Designing a nanobody against a response regulatory domain

How does a protein take hold of a surface that combines a β-strand with neighbouring helices? The strand offers backbone groups that need hydrogen-bond partners in the proper geometry, while the helices present a mixture of nonpolar and charged side chains. That is the problem posed by our target, a response regulatory domain-containing protein from Micromonosporaceae. All structures and outcomes here are computed predictions, with none measured in the laboratory.

The target sequence is: MASRPRPLWYPAIAVTASSRIRQEVEQIEQQAGCDIDVTDSLPESRKSARRRPMIIIGTDLVGRVRKPLYCGGIVVVAALDPDDRRAIDHATRINAPHIVALPNGRQWLAAKLLQLMDSR

The starting nanobody is: QVQLVESGGGSVQAGGSLRLSCAASGYISGIAYIAWFRQAPGKGDERVAVIRIKNGNTNYADSVKGRFTISQDNAKNTVYLQMNSLKPEDTALYYCASLSEASEGVLEINWGQGTQVTVSS

Modelled complex:
């Protein structure tokens, strides 16, 4: 429907210190054809959040987030353990409407990122 | 996709009762769980009750066990929180959240705007 705008987004950003989540992020980059910045710094992620199509926050760090991440796009909690019962509580606290178990949800994340990059 | 509207909040004296409603609409067939959360000023969110829609199984926070009951009416697409023996510390904004499986390995959370409950001594 809408014409393809010039990109106003920074790349998506993944916030994690987990090497396993970083490996999944590399697979997501390959599947989406989009770069994803990686940091273990919450302040760094907040500085650019409004220009990010997606913030992917790992369950290894999500517990340190005390207030919503104000992303221009969407915030996703990434989990390596699909049975992490606290992930729902964390996601609610930070206004993250999606919890994605990796690797199972990798294709969804890649498709969603591409969709967001192609919109405004 | 899923819209949730809470109702039934209000003011009540300690020892009293209230029943909250969470009406769901939209893509409700995929909802796996509905939970009630509460947020008191200056505190983090607390999940007080959850119900698994498919089988009716429930779970409660220790702070509300024996006093609160979550239930569902699938014909009305509505989940209830019956709150008995209310205490001033139960004062909070109460909101419901739904958990849906959007695809394999992906959960989607939707939540409503909430309804205020105030318990005076």
């Amino acid at each position: 429907m809408a014409s393809r705008p010039r990109p106003l987004w920074y790349p998506a950003i993944a916030v994690t210190a987990s090497s396993r989540i970083r490996q999944e992020v590399e697979q997501i980059e390959q599947q989406a054809g989009c770069d994803i910045d990686v940091t273990d710094s919450l302040p760094e992620s907040r500085k650019s959040a409004r220009r990010r199509p997606m913030i992917i926050i790992g369950t290894d760090l999500v517990g340190r987030v005390r207030k919503p991440l104000y992303c221009g796009g969407i915030v996703v909690v990434a989990a390596l353990d699909p049975d992490d019962r606290r992930a729902i509580d964390h996601a609610t606290r930070i206004n993250a409407p999606h919890i994605v178990a990796l690797p199972n949800g990798r294709q969804w994340l890649a498709a969603k990122l591409l969709q967001l990059m192609d919109s405004r | 996709q899923v819209q949730l509207v809470e109702s039934g909040g209000g003011s009540v004296q300690a020892g009293g009762s209230l029943r909250l409603s969470c009406a769901a609409s939209g893509y409700i067939s995929g909802i796996a769980y509905i939970a009630w959360f509460r947020q008191a000023p200056g505190k983090g969110d607390e999940r007080v009750a959850v119900i698994r829609i498919k089988n009716g199984n429930t779970n409660y926070a220790d702070s509300v066990k024996g006093r609160f009951t979550i239930s569902q009416d699938n014909a009305k697409n509505t989940v209830y929180l019956q709150m008995n023996s209310l205490k001033p510390e139960d004062t909070a904004l109460y909101y419901c959240a739904s958990l849906s499986e959007a695809s394999e390995g992906v959960l989607e959370i939707n939540w409503g705007q909430g309804t205020q409950v105030t318990v005076s001594s």

Residues are numbered sequentially along each chain, without an antibody numbering scheme. In the starting model, the binder's CDR3 loop runs beside the target strand, with binder G105, L107 and I109 making backbone hydrogen bonds to target A101, I99 and P97, respectively. Binder V106 lies against target V100 and W108, and binder L99 meets target I88. From the framework, F37 and Y95 rest on target T92, and R47 forms a salt bridge with target D89. This design is our initial running best.

We begin with G105F+E108K, which is predicted to be strongly deleterious. In the running best, binder G105 bonds to the backbone of target A101, and binder E108 rests on target H98. The mutant cannot be placed reliably on the target, so we cannot tell whether the added ring or the reversed charge matters more.

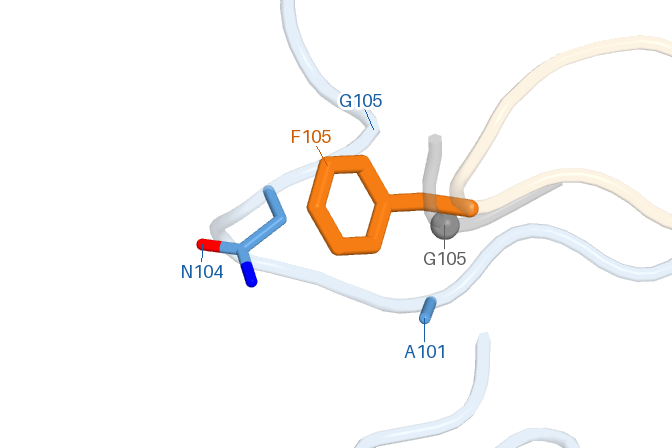
Binder mutation G105F is shown with the old residue in gray, the new side chain in orange, and target A101, N104 and G105 in blue. Here and below, any dashes link polar atoms that lie close in one sampled model; the text counts only contacts that most of the models share.

G105H+E108I gives a large predicted loss. It changes the same contacts with target A101 and H98, now using a polar ring and a branched hydrocarbon, and again no dependable binding mode emerges. Both mutants give up a glycine, which can adopt backbone angles that other residues resist, but both also give up the glutamate.

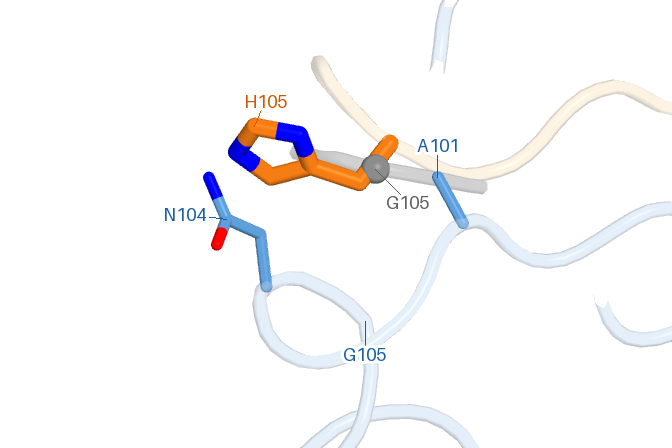
Binder mutation G105H is shown near target A101, N104 and G105.

Next, G105Y+I109V is predicted to be strongly deleterious. Binder I109 originally lies against target P97 and I99, and the mutant's position is too uncertain to say what valine does there. Since binder E108 is untouched this time, the shared removal of glycine becomes the likelier explanation, although it has not been isolated.

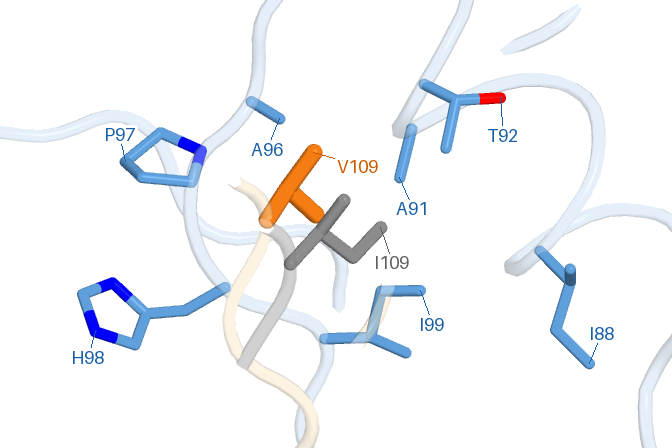
Binder mutation I109V appears among target residues including P97, H98 and I99.

With L99H+E108A we get a predicted loss. The histidine keeps the leucine's contact with target I88 and adds a hydrogen bond to target T92, while binder Y95 loses its packing there. The alanine only grazes target P97 and H98. A new hydrogen bond need not repay lost packing, perhaps because its polar partners must first shed water.

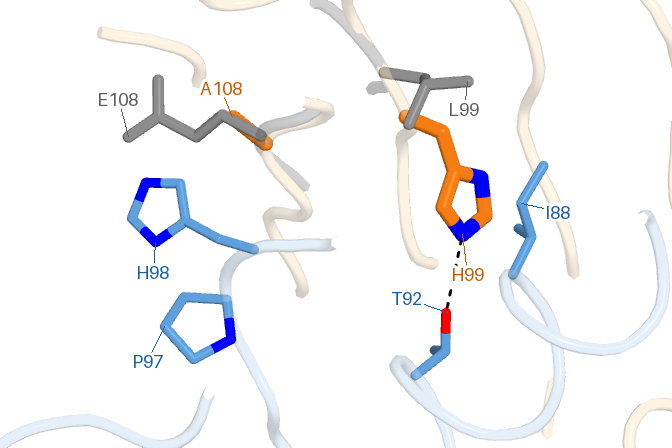
Binder mutations L99H+E108A are shown with target I88, T92, P97 and H98.

V106G+L107F brings a large predicted loss. Beforehand, the valine covers target V100 and W108, and the leucine's backbone pairs with target I99. Afterwards, the model finds no convincing arrangement. Removing a nonpolar, strand-favouring valine could cost both packing and order, though the bulkier neighbour may contribute.

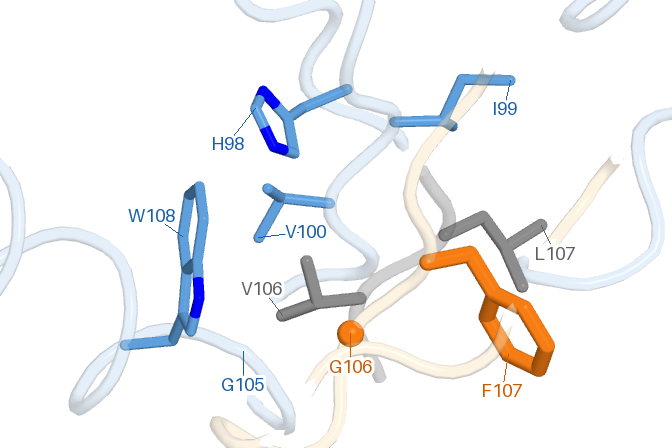
Binder mutations V106G+L107F are overlaid on the earlier pose, beside target I99, V100 and W108.

The mutant L107W+E108W is predicted to be strongly deleterious. The original residues sit along target I99 and H98, and their replacements leave the complex without a trustworthy geometry. Two adjacent indole rings may be hard to accommodate where backbones must approach closely.

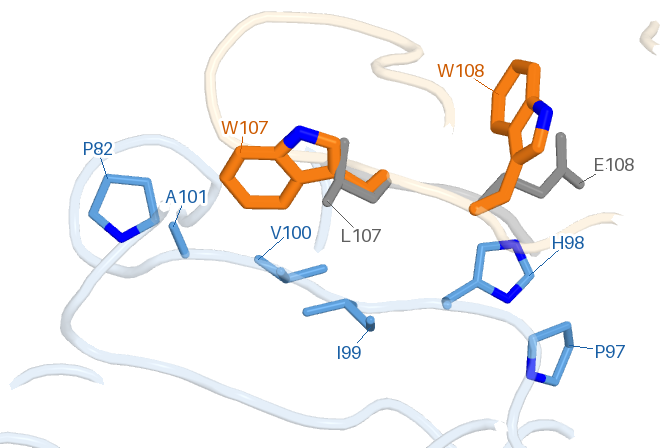
Binder mutations L107W+E108W are drawn with target P82 and the stretch from P97 to A101.

For S103A+E104P, the result is a large predicted gain. The serine only brushes target W108, whereas alanine settles its methyl group against it. Proline, like the glutamate before it, scarcely reaches target N104 and G105, so any contribution may come from stiffening the loop. Elsewhere, binder Y33 picks up target I88 and binder D45 picks up target R93, although binder R47 comes near the similarly charged target R85. The credit cannot be divided, and both mutations pass into the new running best.

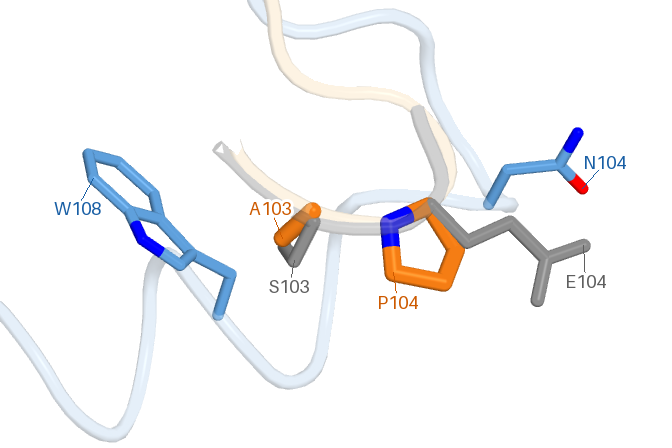
Binder mutations S103A+E104P are shown beside target N104 and W108.

On that background, V106S+E108W produces a large predicted loss. Serine still contacts target W108 and even hydrogen-bonds to it, but gives up the valine's packing on target V100. The new binder tryptophan keeps the contact with target H98, while binder A103 comes away from target W108. A polar group may be a poor substitute for hydrocarbon on this patch.

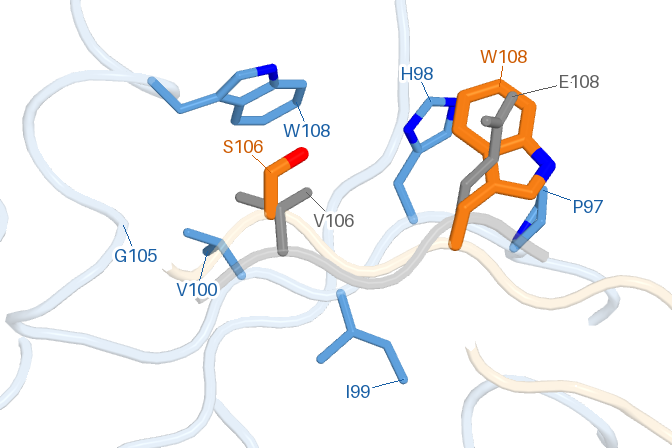
Binder mutations V106S+E108W appear with target residues including H98, V100 and W108.

R52M+I109P is predicted to be strongly deleterious. Methionine removes a salt bridge between binder R52 and target D83. Proline, which has no amide hydrogen to donate, loses the backbone bond to target P97 along with the isoleucine's close packing. Binder Y33, F37 and D45 also lose contacts on the helical surface. Either mutation could account for the damage.

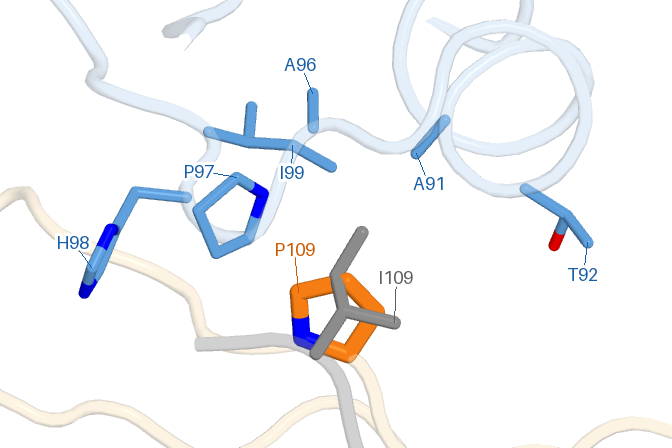
Binder mutation I109P is shown with target A91, T92 and A96 through I99.

A predicted loss follows from K54S+P104R. Binder position 54 has no stable contact with either side chain, and arginine, like proline, merely skims target N104 and G105. These local contacts do not explain the result. Binder Y33 and D45 do lose their packing, which would fit an indirect role for proline in positioning the nanobody.

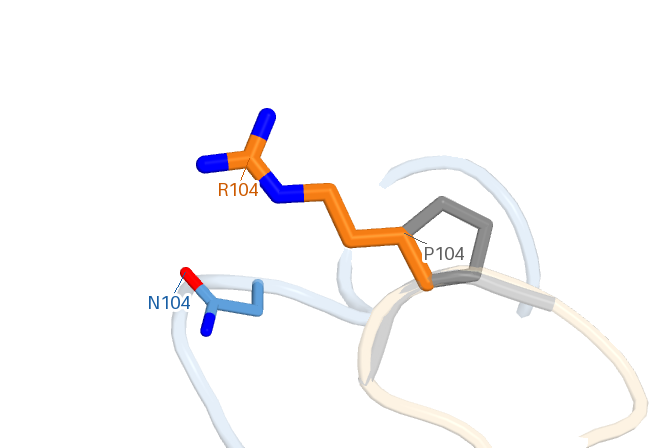
Binder mutation P104R is shown next to target N104.

V106A, on its own, is predicted to be strongly deleterious. Alanine still meets target W108 but no longer reaches target V100, and a hydrogen bond from binder N59 to target R85 disappears. Here the cost belongs to a single mutation. Together with the glycine and serine mutants, it suggests that this position needs enough nonpolar bulk to span target V100 and W108.

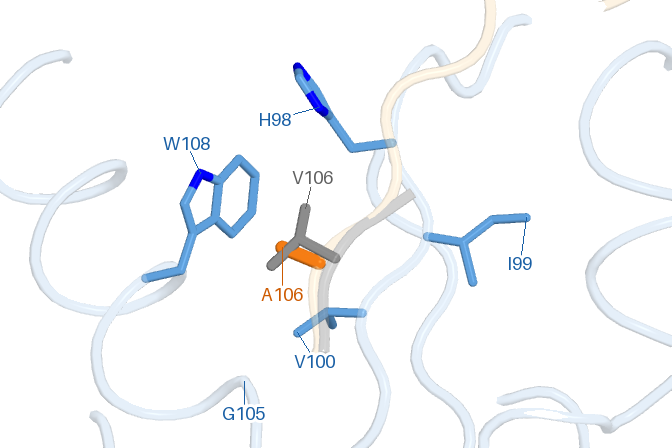
Binder mutation V106A is drawn with target residues including V100 and W108.

N59E+L99V is predicted to be roughly neutral. Glutamate turns the hydrogen bond with target R85 into a salt bridge, while the shorter valine nearly loses touch with target I88. Binder R52 also approaches target R85, bringing positive charges together. These effects may cancel, or each may be small, and the running best stays as it is.

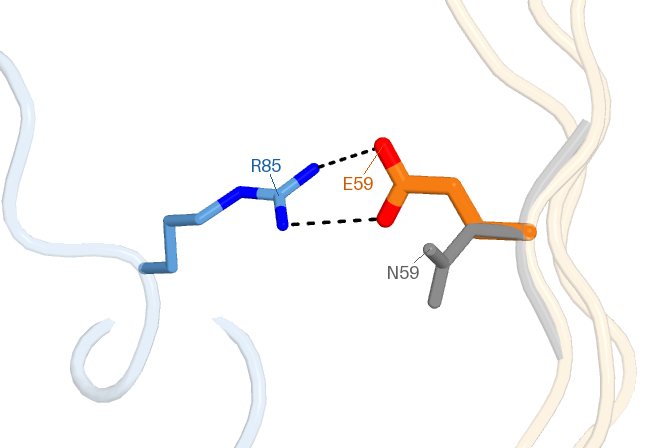
Binder mutation N59E is shown with target R85, the earlier binder superimposed on the new pose.

Y33A+G105L leads to a large predicted loss. Alanine gives up the tyrosine's contact with target I88. Leucine keeps the backbone bond to target A101 and adds packing against target P82, A101 and N104. A side chain can therefore fit at binder position 105, though possibly with strain, and the extra contacts do not rescue this pair.

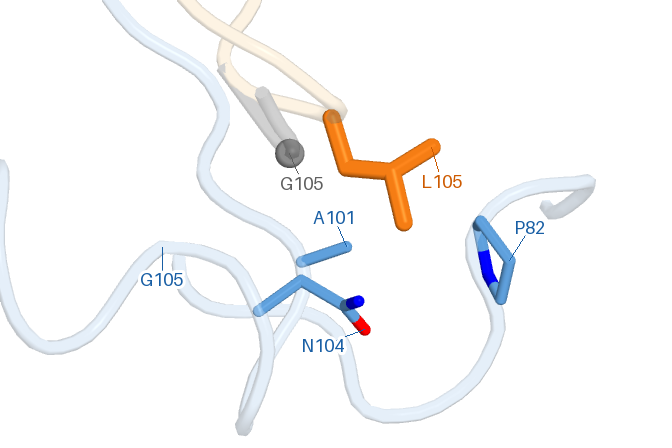
Binder mutation G105L appears with target P82, A101, N104 and G105.

The pair A97L+L107V is predicted to be deleterious. The new leucine reaches target T92, where alanine has no lasting contact, and valine preserves the backbone bond to target I99. However, binder Y33, D45 and N59 lose their interactions with target I88, R93 and R85. The nanobody may be sitting differently against the helix.

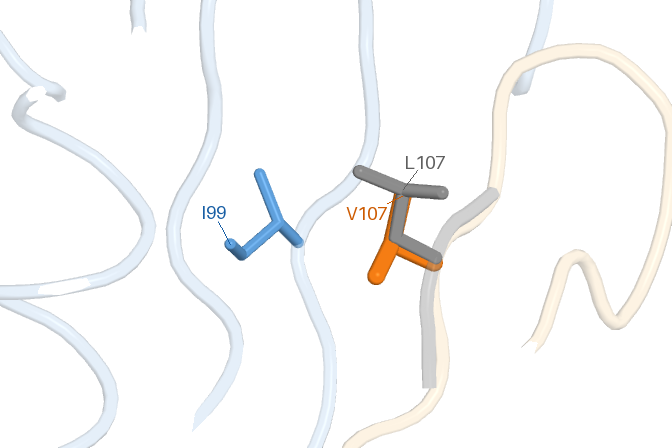
Binder mutation L107V is shown beside target I99.

A97N+L107V gives a predicted loss as well. Asparagine makes only glancing contact with target T92, while valine both bonds to and rests against target I99. Binder Y33 and D45 again lose their packing. The shared valine could be responsible, but so could enlarging binder A97, since both mutants do that too.

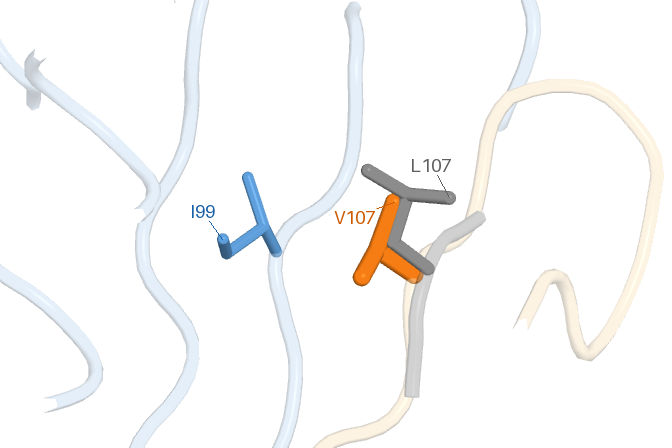
Binder mutation L107V is drawn in this mutant with target I99.

The single mutation Y33S is predicted to be deleterious. Tyrosine lies against target I88, whereas serine makes no consistent contact, and binder D45, N59 and I109 each lose an interaction too. The likely lesson is that a broad ring covers this nonpolar helix residue in a way that a short side chain cannot.

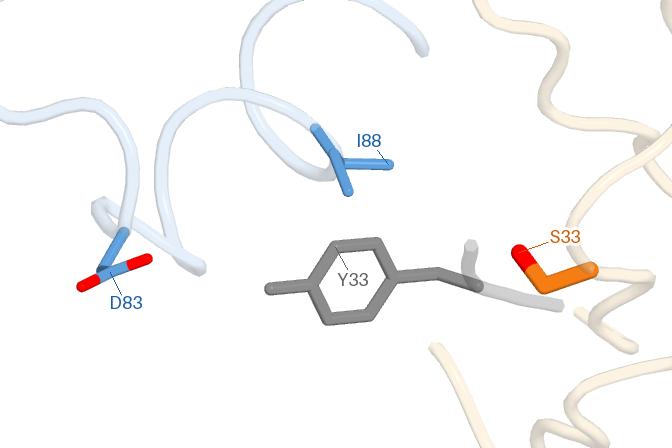
Binder mutation Y33S is shown with target D83 and I88.

L99F is predicted to be beneficial. Leucine contacts target I88, while phenylalanine reaches both I88 and target I99, linking helix and strand. Binder L107 gains packing on target I99 and binder Y95 gains a hydrogen bond to target T92, although binder W111 loses its bond to T92 and its contact with target P97. A large nonpolar ring seems to fill this space better than leucine, valine or the polar histidine. The mutation joins the running best.

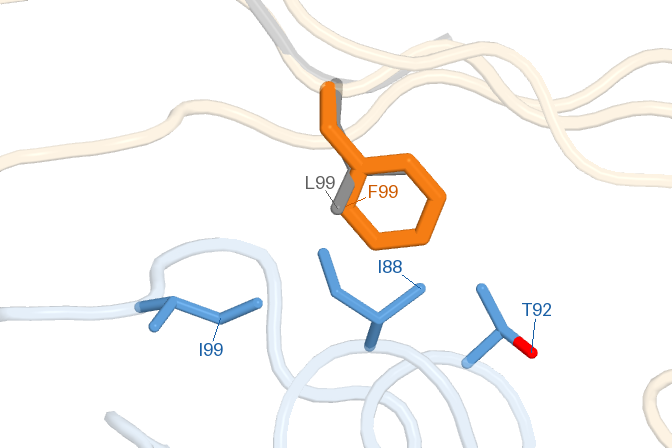
Binder mutation L99F appears with target I88, T92 and I99.

A102I+I109V yields a predicted gain. Isoleucine reaches target W108 from a position where alanine has no regular partner. Valine retains the backbone bond to target P97 and the packing on P97 and I99, and adds target H98. Fuller coverage of the tryptophan is a plausible reason, but neither mutation is tested alone. Both are carried forward.

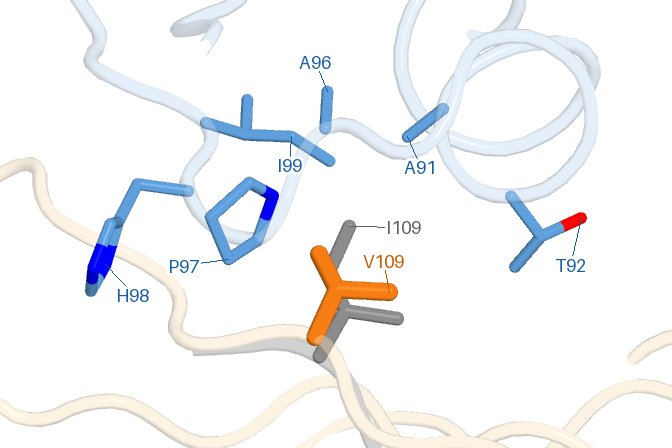
Binder mutation I109V is shown among target residues including P97, H98 and I99.

The best design overall thus carries L99F+A102I+S103A+E104P+I109V. It represents a large predicted gain over the start, and its interface is modelled with confidence.

Its sequence is: QVQLVESGGGSVQAGGSLRLSCAASGYISGIAYIAWFRQAPGKGDERVAVIRIKNGNTNYADSVKGRFTISQDNAKNTVYLQMNSLKPEDTALYYCASFSEIAPGVLEVNWGQGTQVTVSS

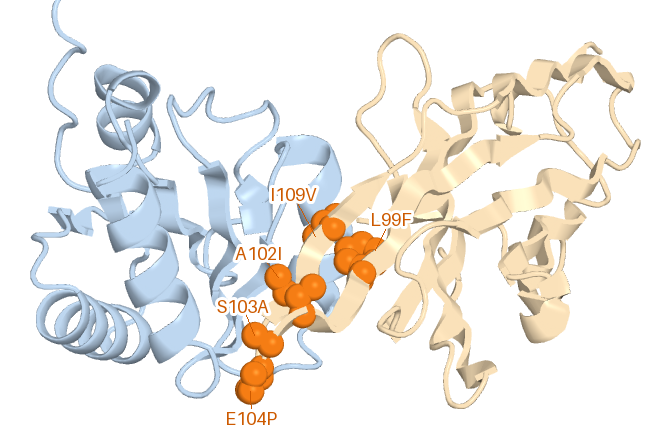
The whole final complex is shown with the target in pale blue, the binder in pale orange, and side chains that differ from the start as orange spheres.

So what does this target want from a binder? The predictions favour a CDR3 backbone that pairs with target A101, I99 and P97 through binder positions 105, 107 and 109, with glycine, leucine and a β-branched hydrocarbon there, respectively. Around that pairing they favour nonpolar coverage. The clearest evidence is for binder V106 across target V100 and W108, binder F99 across target I88 and I99, and binder Y33 on target I88. Paired mutations also support binder I102 and A103 against target W108, with proline at binder position 104. The framework completes the modelled interface along target D89, T92 and R93, including the salt bridge from binder R47 to D89.

The predictions argue against shrinking binder V106 or Y33. Less directly, because the mutations come in pairs, they also discourage replacing binder G105 or E108, enlarging A97, and putting aromatic rings at position 107 or proline at 109. Extra polar contacts bring no predicted gain where packing is given up alongside them. The favoured binder keeps its backbone pairing intact and covers the nonpolar residues on either side.